Client: How does a binder grip a surface where exposed leucine, valine and alanine sit among charged side chains that are comfortable in water? My target is a DUF302 domain-containing protein from the PVC group, and I have an 87-residue minibinder.

Target: MLYVRESSNSFGQVCKKLHEAAAENKFGVLGVHDLKDKMQSKGVAFDHECRVFDVCNPGKAKTVLESDMSVSTALPCRISVYEEYGTVKVATLKPTDVLALFQRPDLEPVAREVEDAMVRMIDAACNA

Starting binder: SSEVLKYVAYKLYDHGLFPDDESADDIIDKLLDVLEENEGKSFKEIAKAILEVFPEVKKYMSDGALASYLDDLFEIGENYVKNYLNQ

Predicted structure:
Amino acid sequence: MLYVRESSNSFGQVCKKLHEAAAENKFGVLGVHDLKDKMQSKGVAFDHECRVFDVCNPGKAKTVLESDMSVSTALPCRISVYEEYGTVKVATLKPTDVLALFQRPDLEPVAREVEDAMVRMIDAACNA
Amino acid sequence: SSEVLKYVAYKLYDHGLFPDDESADDIIDKLLDVLEENEGKSFKEIAKAILEVFPEVKKYMSDGALASYLDDLFEIGENYVKNYLNQ
Repeated sequence: MLYVRESSNSFGQVCKKLHEAAAENKFGVLGVHDLKDKMQSKGVAFDHECRVFDVCNPGKAKTVLESDMSVSTALPCRISVYEEYGTVKVATLKPTDVLALFQRPDLEPVAREVEDAMVRMIDAACNA
Repeated sequence: SSEVLKYVAYKLYDHGLFPDDESADDIIDKLLDVLEENEGKSFKEIAKAILEVFPEVKKYMSDGALASYLDDLFEIGENYVKNYLNQ
């Protein structure tokens, strides 16, 4: 279900490296959500960094949507960078598992390609 | 409003999109200048102004994505200022 890595890099370093890795793997960052800041600014106490990245490869998105528009409910892909137990973690829902919910086995190869790229991006963000 | 602009500039810098060949202070000062010069404009216009000063950021975020992030950052910054004043 999840692909999860831990990193000894700082939260800021992991986020910076994730941007670099996304560009190298032809993924655009469509959105960034600073959940700690959002909660704190609204008076909800929360002390752990959590930044959610919406990422998209437009060509892959086009391929999937031309086959089944309902898959838009699972797009864009999300990568979460967060602090937990004194470490920084990076996680995503595996595209192959998410796509399986739509019962479209013909789209599994595209989901695999996206998943392999996201694993490379997460590994690059987490490596020293 | 000045405190909101400072929050937005620091958060943009902290995001890590900007070149490492300039000091943090220089980048934050440039971001503050752009934000001050474009105060009152749409977030899309502000995003375009930032990308004119820092064109390398286009590699990582489109002007549309940056505009959406700015919208969030301004809302967060305004809520911080409002909540601080209510304490």

Consultant: It has to cover nonpolar patches without stranding the neighboring charges. All the structures and binding outcomes we discuss are computed, not measured. Each candidate is compared with the incumbent, the best design so far, and substitutions always refer to the binder.

Client: What is the expected binding outcome of L17K+L73G+N79Y+N83F?

Consultant: Probably greatly diminished binding. In the incumbent, loop residue L17 rests on target H19. On binder helix 5, L73 grazes target D34, while N79 and N83 meet target S41. The candidate has no reliable pose. Glycine may destabilize the helix, but no single substitution can be blamed.

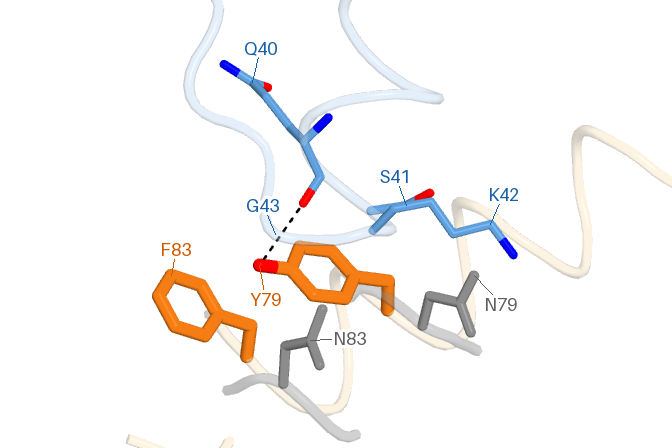
N79Y and N83F near target Q40, S41, K42 and G43, with old side chains gray, new ones orange and target residues blue. Dashes in these pictures mark polar contacts in a single prediction; the text counts only contacts that most of the models share.

Client: Does G16A weaken binding?

Consultant: No, predicted binding looks unaffected. This loop position goes from brushing target K16 to packing against it. Binder K11 gains a salt bridge to target D34, but binder H15 loses target H19 and V32. The changes may cancel, and the incumbent stays.

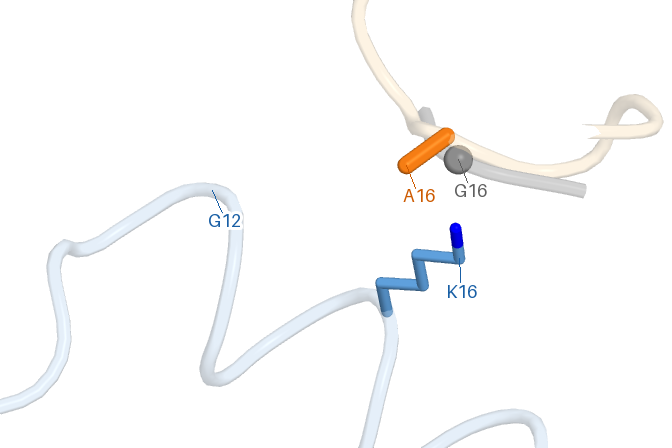
G16A with target G12 and K16.

Client: How's binding affected by K59R?

Consultant: It isn't, really, in the prediction. The helix 4 lysine lies against target A23, which arginine only skims. That contact seems to matter little, and lysine stays.

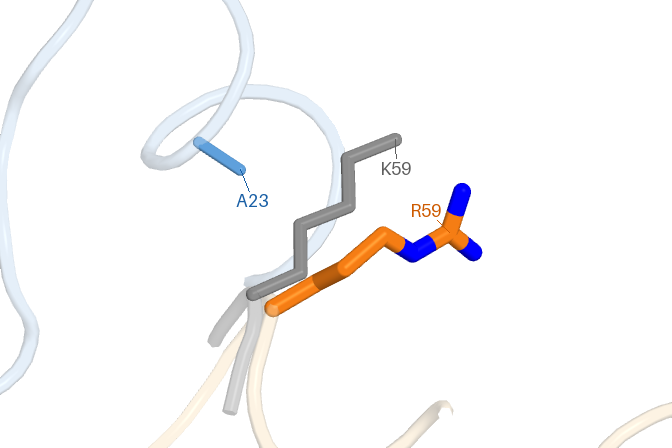
K59R with target A23.

Client: Can the M61K variant out-bind the incumbent?

Consultant: No, it is predicted to fall short. The loop methionine leans on target H19, near the nonpolar V29, L30 and V32. The candidate cannot be placed with confidence, but burying a charge there would plausibly be costly.

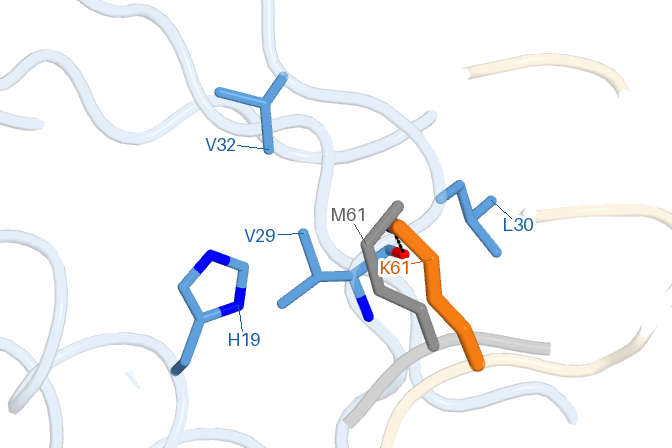
M61K with target H19, V29, L30 and V32.

Client: What should I expect from L17Q+D20E+K59E+Y80L?

Consultant: Much weaker predicted binding. In the incumbent, L17 covers target H19, D20 pairs with target K16, K59 meets target A23, and Y80 hydrogen-bonds to target Q40. Leucine cannot make that side-chain bond, and glutamine is more polar than the leucine it replaces. Without a dependable pose, the cause remains open.

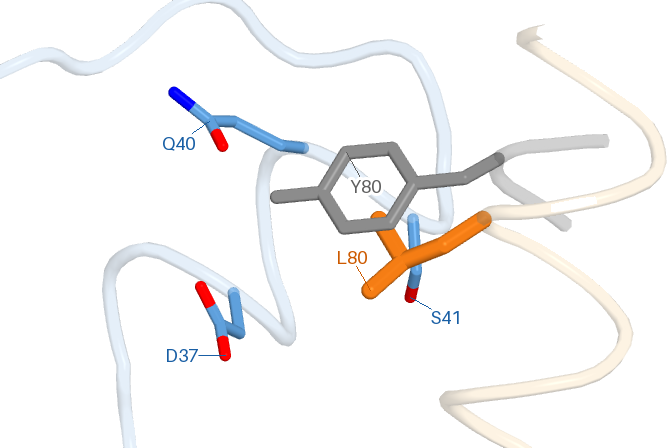
Y80L with target D37, Q40 and S41.

Client: Does G16Q+A65E+E75P+N83Q weaken binding?

Consultant: Yes, it is predicted to, and no clear pose emerges. Binder A65 sits against target L30, an awkward neighbor for glutamate, and proline could disrupt helix 5. Either might hurt, but their effects cannot be separated from those of the glutamines.

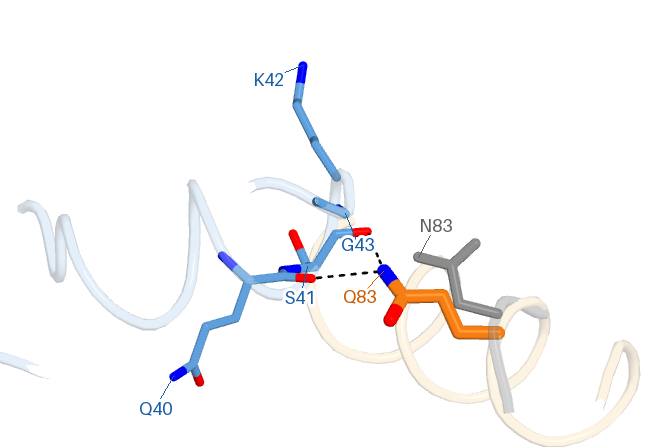
N83Q with target Q40, S41, K42 and G43.

Client: How's binding affected by K11H?

Consultant: Negatively, by prediction. The helix 1 lysine forms a salt bridge with target D37. Histidine is shorter and mostly neutral, so it probably cannot replace that bridge, though the candidate's placement is uncertain.

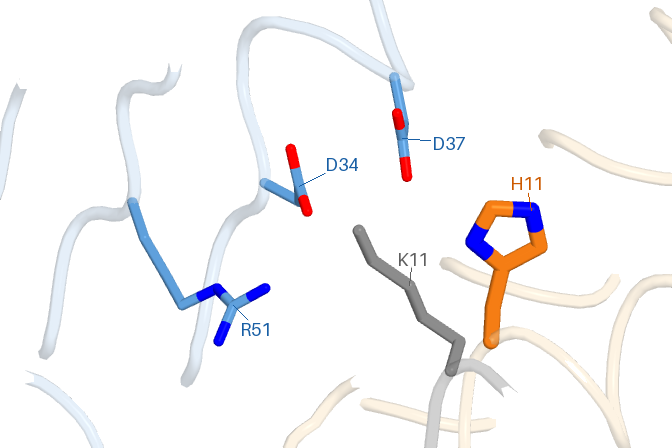
K11H with target D34, D37 and R51.

Client: Can D14E+Y60I+Y69I+L73K out-bind the incumbent?

Consultant: No, its modelled binding falls short. Binder Y60 spans target H19, E20 and A23, while binder Y69 covers target V32 and hydrogen-bonds to D34. Isoleucines offer neither ring nor hydroxyl, but with four substitutions and no trustworthy pose, that explanation is tentative.

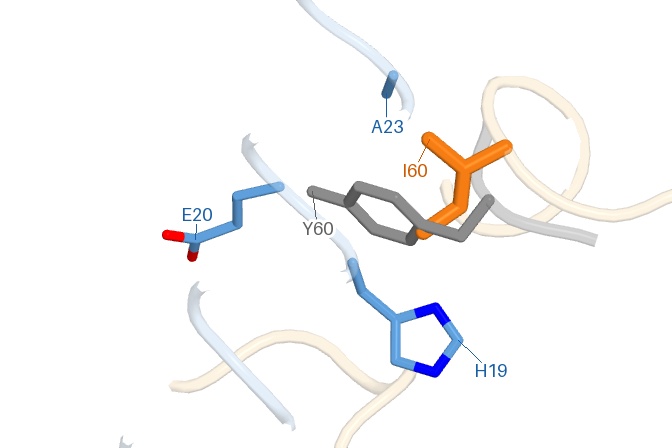
Y60I with target H19, E20 and A23, the variant laid onto the earlier design's pose.

Client: What is the expected outcome of E75R?

Consultant: Probably unchanged binding. The helix 5 glutamate only grazes target K42, and arginine finds no lasting partner, so little seems at stake. The starting design remains the incumbent.

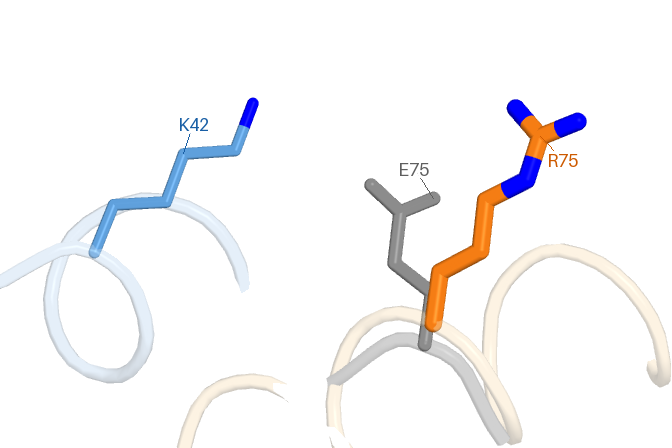
E75R with target K42.

Client: Does G16A+I76N+N79D+N83L weaken binding?

Consultant: No, it strengthens predicted binding, and all four substitutions carry forward. On helix 5, I76 lies against target D37, K38 and S41, whereas the new N76 hydrogen-bonds to K38. Binder D79 keeps the contact with target S41 and adds a salt bridge to K42. Binder L83 gives up a hydrogen bond to the target S41 backbone and lightly touches Q40 through G43. Polar partners for the target's lysines are a plausible explanation, although only G16A appears alone, and there it ties.

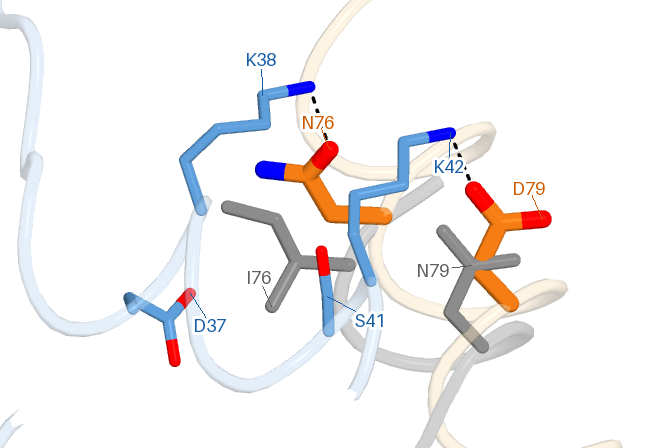
I76N and N79D with target D37, K38, S41 and K42.

Client: How's binding affected by Y60F?

Consultant: Hardly at all, as modelled. Phenylalanine keeps target A23 but loses the packing on H19 and a backbone hydrogen bond with V29. The hydroxyl appears dispensable at this helix 4 position, though tyrosine stays.

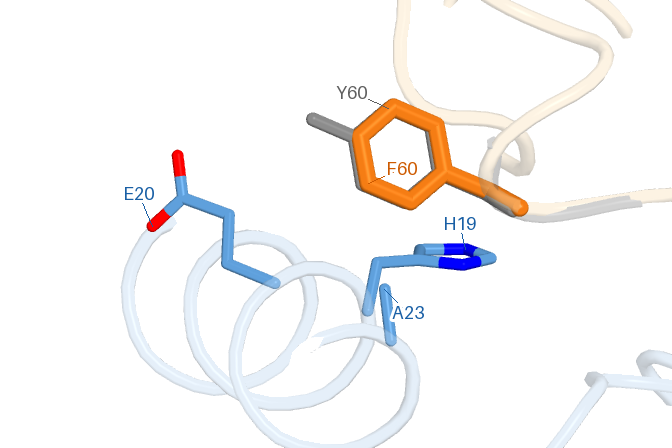
Y60F with target H19, E20 and A23.

Client: Can L83A out-bind the incumbent?

Consultant: No, it is expected to fall short. Leucine brushes target Q40 through G43, while alanine makes no steady contact. Even light coverage by a larger side chain may be useful here.

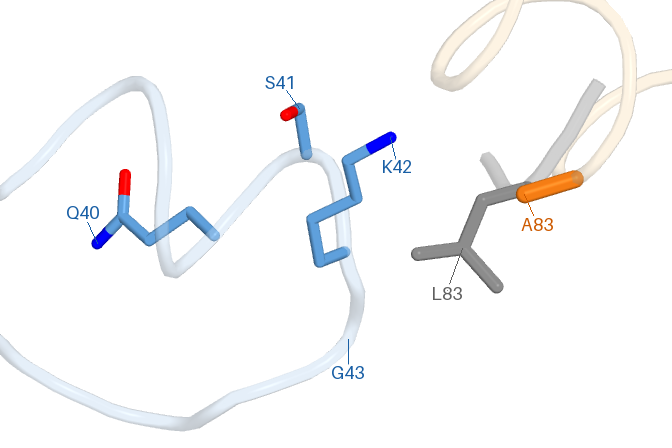
L83A with target Q40, S41, K42 and G43.

Client: What is the expected outcome of D14E?

Consultant: Probably diminished binding. On helix 1, D14 makes a salt bridge and a backbone hydrogen bond with target R51, despite the nearby target D34. Glutamate loses both and sits near target D34 and D37. One extra methylene apparently leaves the charge facing repulsion without compensation.

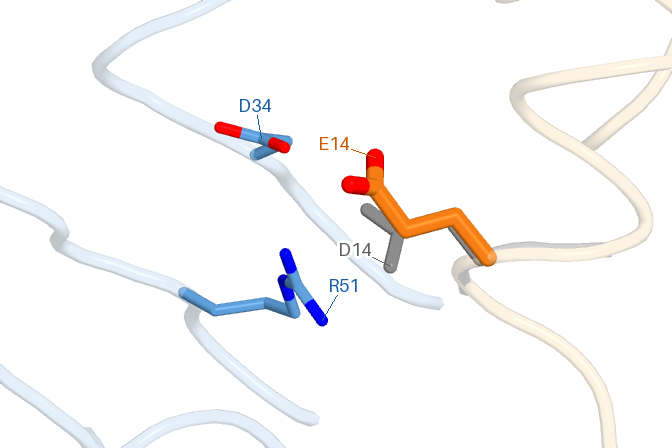
D14E with target D34 and R51.

Client: Does D14Y weaken binding?

Consultant: Yes, the prediction says it does. Tyrosine finds no stable contact, and the pose shifts, with binder H15 leaving target V32 and D34. As with glutamate, losing the bridge to target R51 is a likely cost.

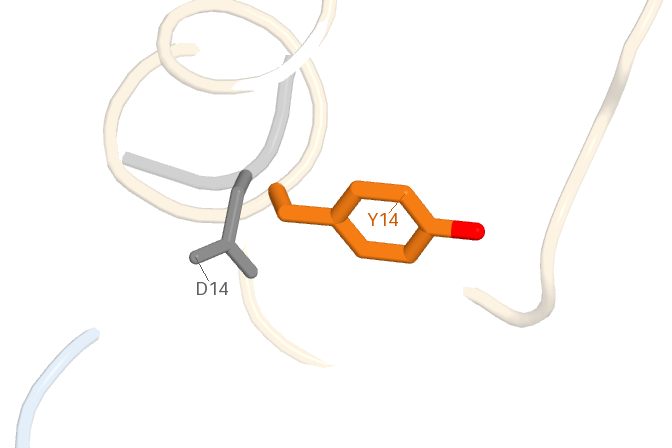
D14Y, with the old binder laid onto the new pose.

Client: How's binding affected by K11R?

Consultant: It isn't, really, as computed. Arginine preserves the packing and salt bridge with target D37. Taken with the histidine result, this suggests a need for a long, positive side chain. Lysine stays.

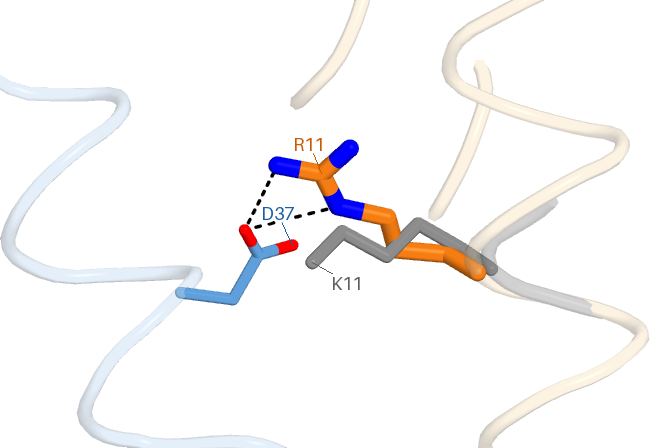
K11R with target D37.

Client: Can A16K out-bind the incumbent?

Consultant: No, its predicted binding is weaker. Alanine just touches target H19, whereas lysine reaches target G12, and binder H15 loses its hold on target D34. A long side chain in this loop may disturb its neighbors.

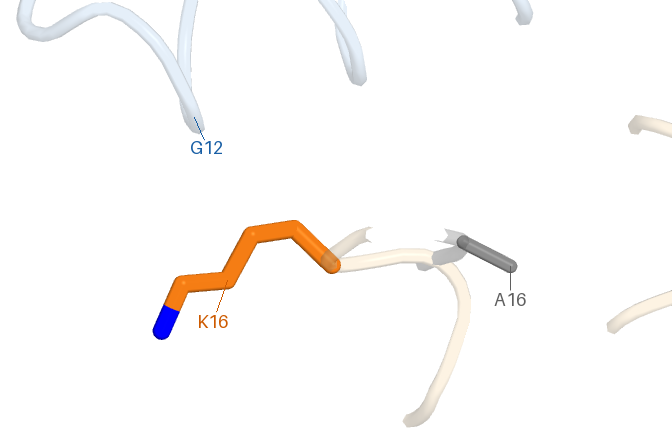
A16K with target G12, the old binder laid onto the new pose.

Client: What is the expected binding outcome of H15L?

Consultant: Probably improved binding, so it joins the incumbent. At the end of helix 1, histidine packs against target V32, D34 and R51 and hydrogen-bonds to D34. Leucine only skims target H19, V32 and R51, so its own contacts don't explain the gain. It may be cheaper to remove from water, or it may let other residues settle: binder Y7, Y60 and M61 gain packing on target D37, E20 and H19, respectively.

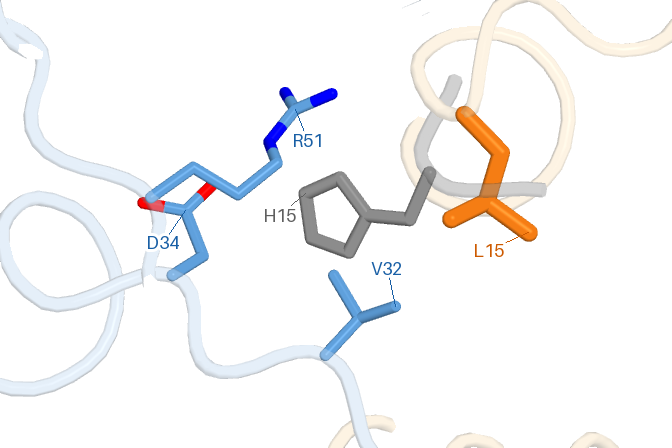
H15L with target V32, D34 and R51.

Client: Does L17I weaken binding?

Consultant: No, it greatly strengthens predicted binding, and it is kept. Both isomers rest on target H19, but now binder L15 gains a backbone hydrogen bond to that histidine, binder D20 bridges to target K16, and binder Y80 packs against target D37. Isoleucine branches closer to the backbone and may hold the loop in a more suitable shape.

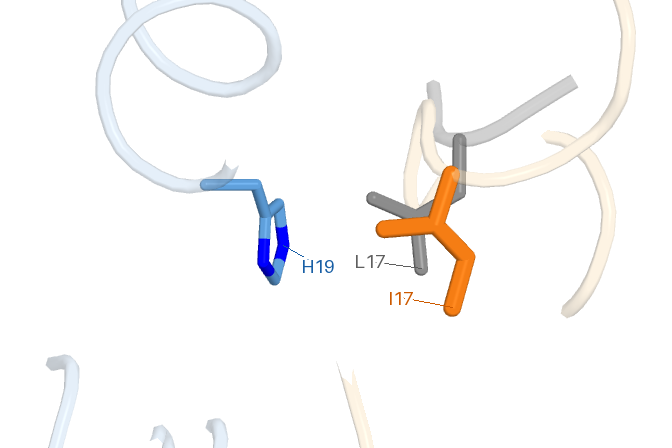
L17I with target H19.

Client: Which design is best overall?

Consultant: The one carrying H15L+G16A+L17I+I76N+N79D+N83L. Its predicted binding is far better than the starting design's, and its interface is modelled with confidence.

Final binder: SSEVLKYVAYKLYDLAIFPDDESADDIIDKLLDVLEENEGKSFKEIAKAILEVFPEVKKYMSDGALASYLDDLFENGEDYVKLYLNQ

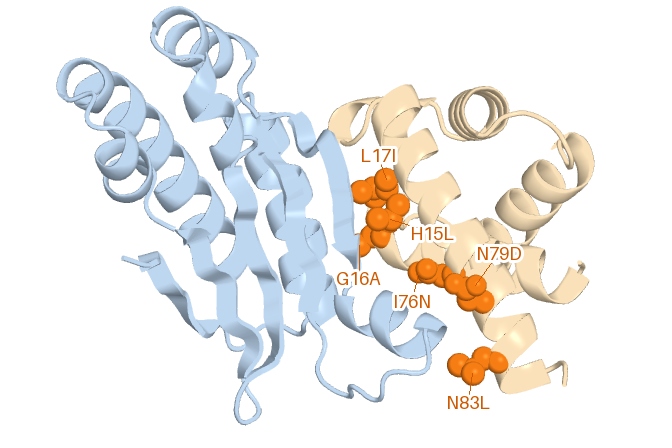
The whole final complex, with the target pale blue, the binder pale orange and side chains that differ from the start as orange spheres.

Client: So what does this target want from a binder?

Consultant: The predictions favor nonpolar coverage around target H19, A23, L30 and V32, supplied by binder L15, I17, Y60, M61, A65 and Y69. Leucine at 15 and isoleucine at 17 have the most direct support. Position 60 accepts tyrosine or phenylalanine, and 16 does well when small.

Around that patch, they favor charges with suitable reach: lysine or arginine at binder position 11 for target D34 or D37, and aspartate at binder position 14 for target R51. Binder D20 also pairs with target K16. Along helix 5, binder D72, E75, N76, D79 and Y80 offer acidic and hydrogen-bonding groups to the target stretch from D37 to K42, though N76 and D79 are supported only as part of a group.

The predictions argue against lysine at binder positions 16 or 61, histidine at 11, glutamate or tyrosine at 14, and trimming the leucine at 83 to alanine.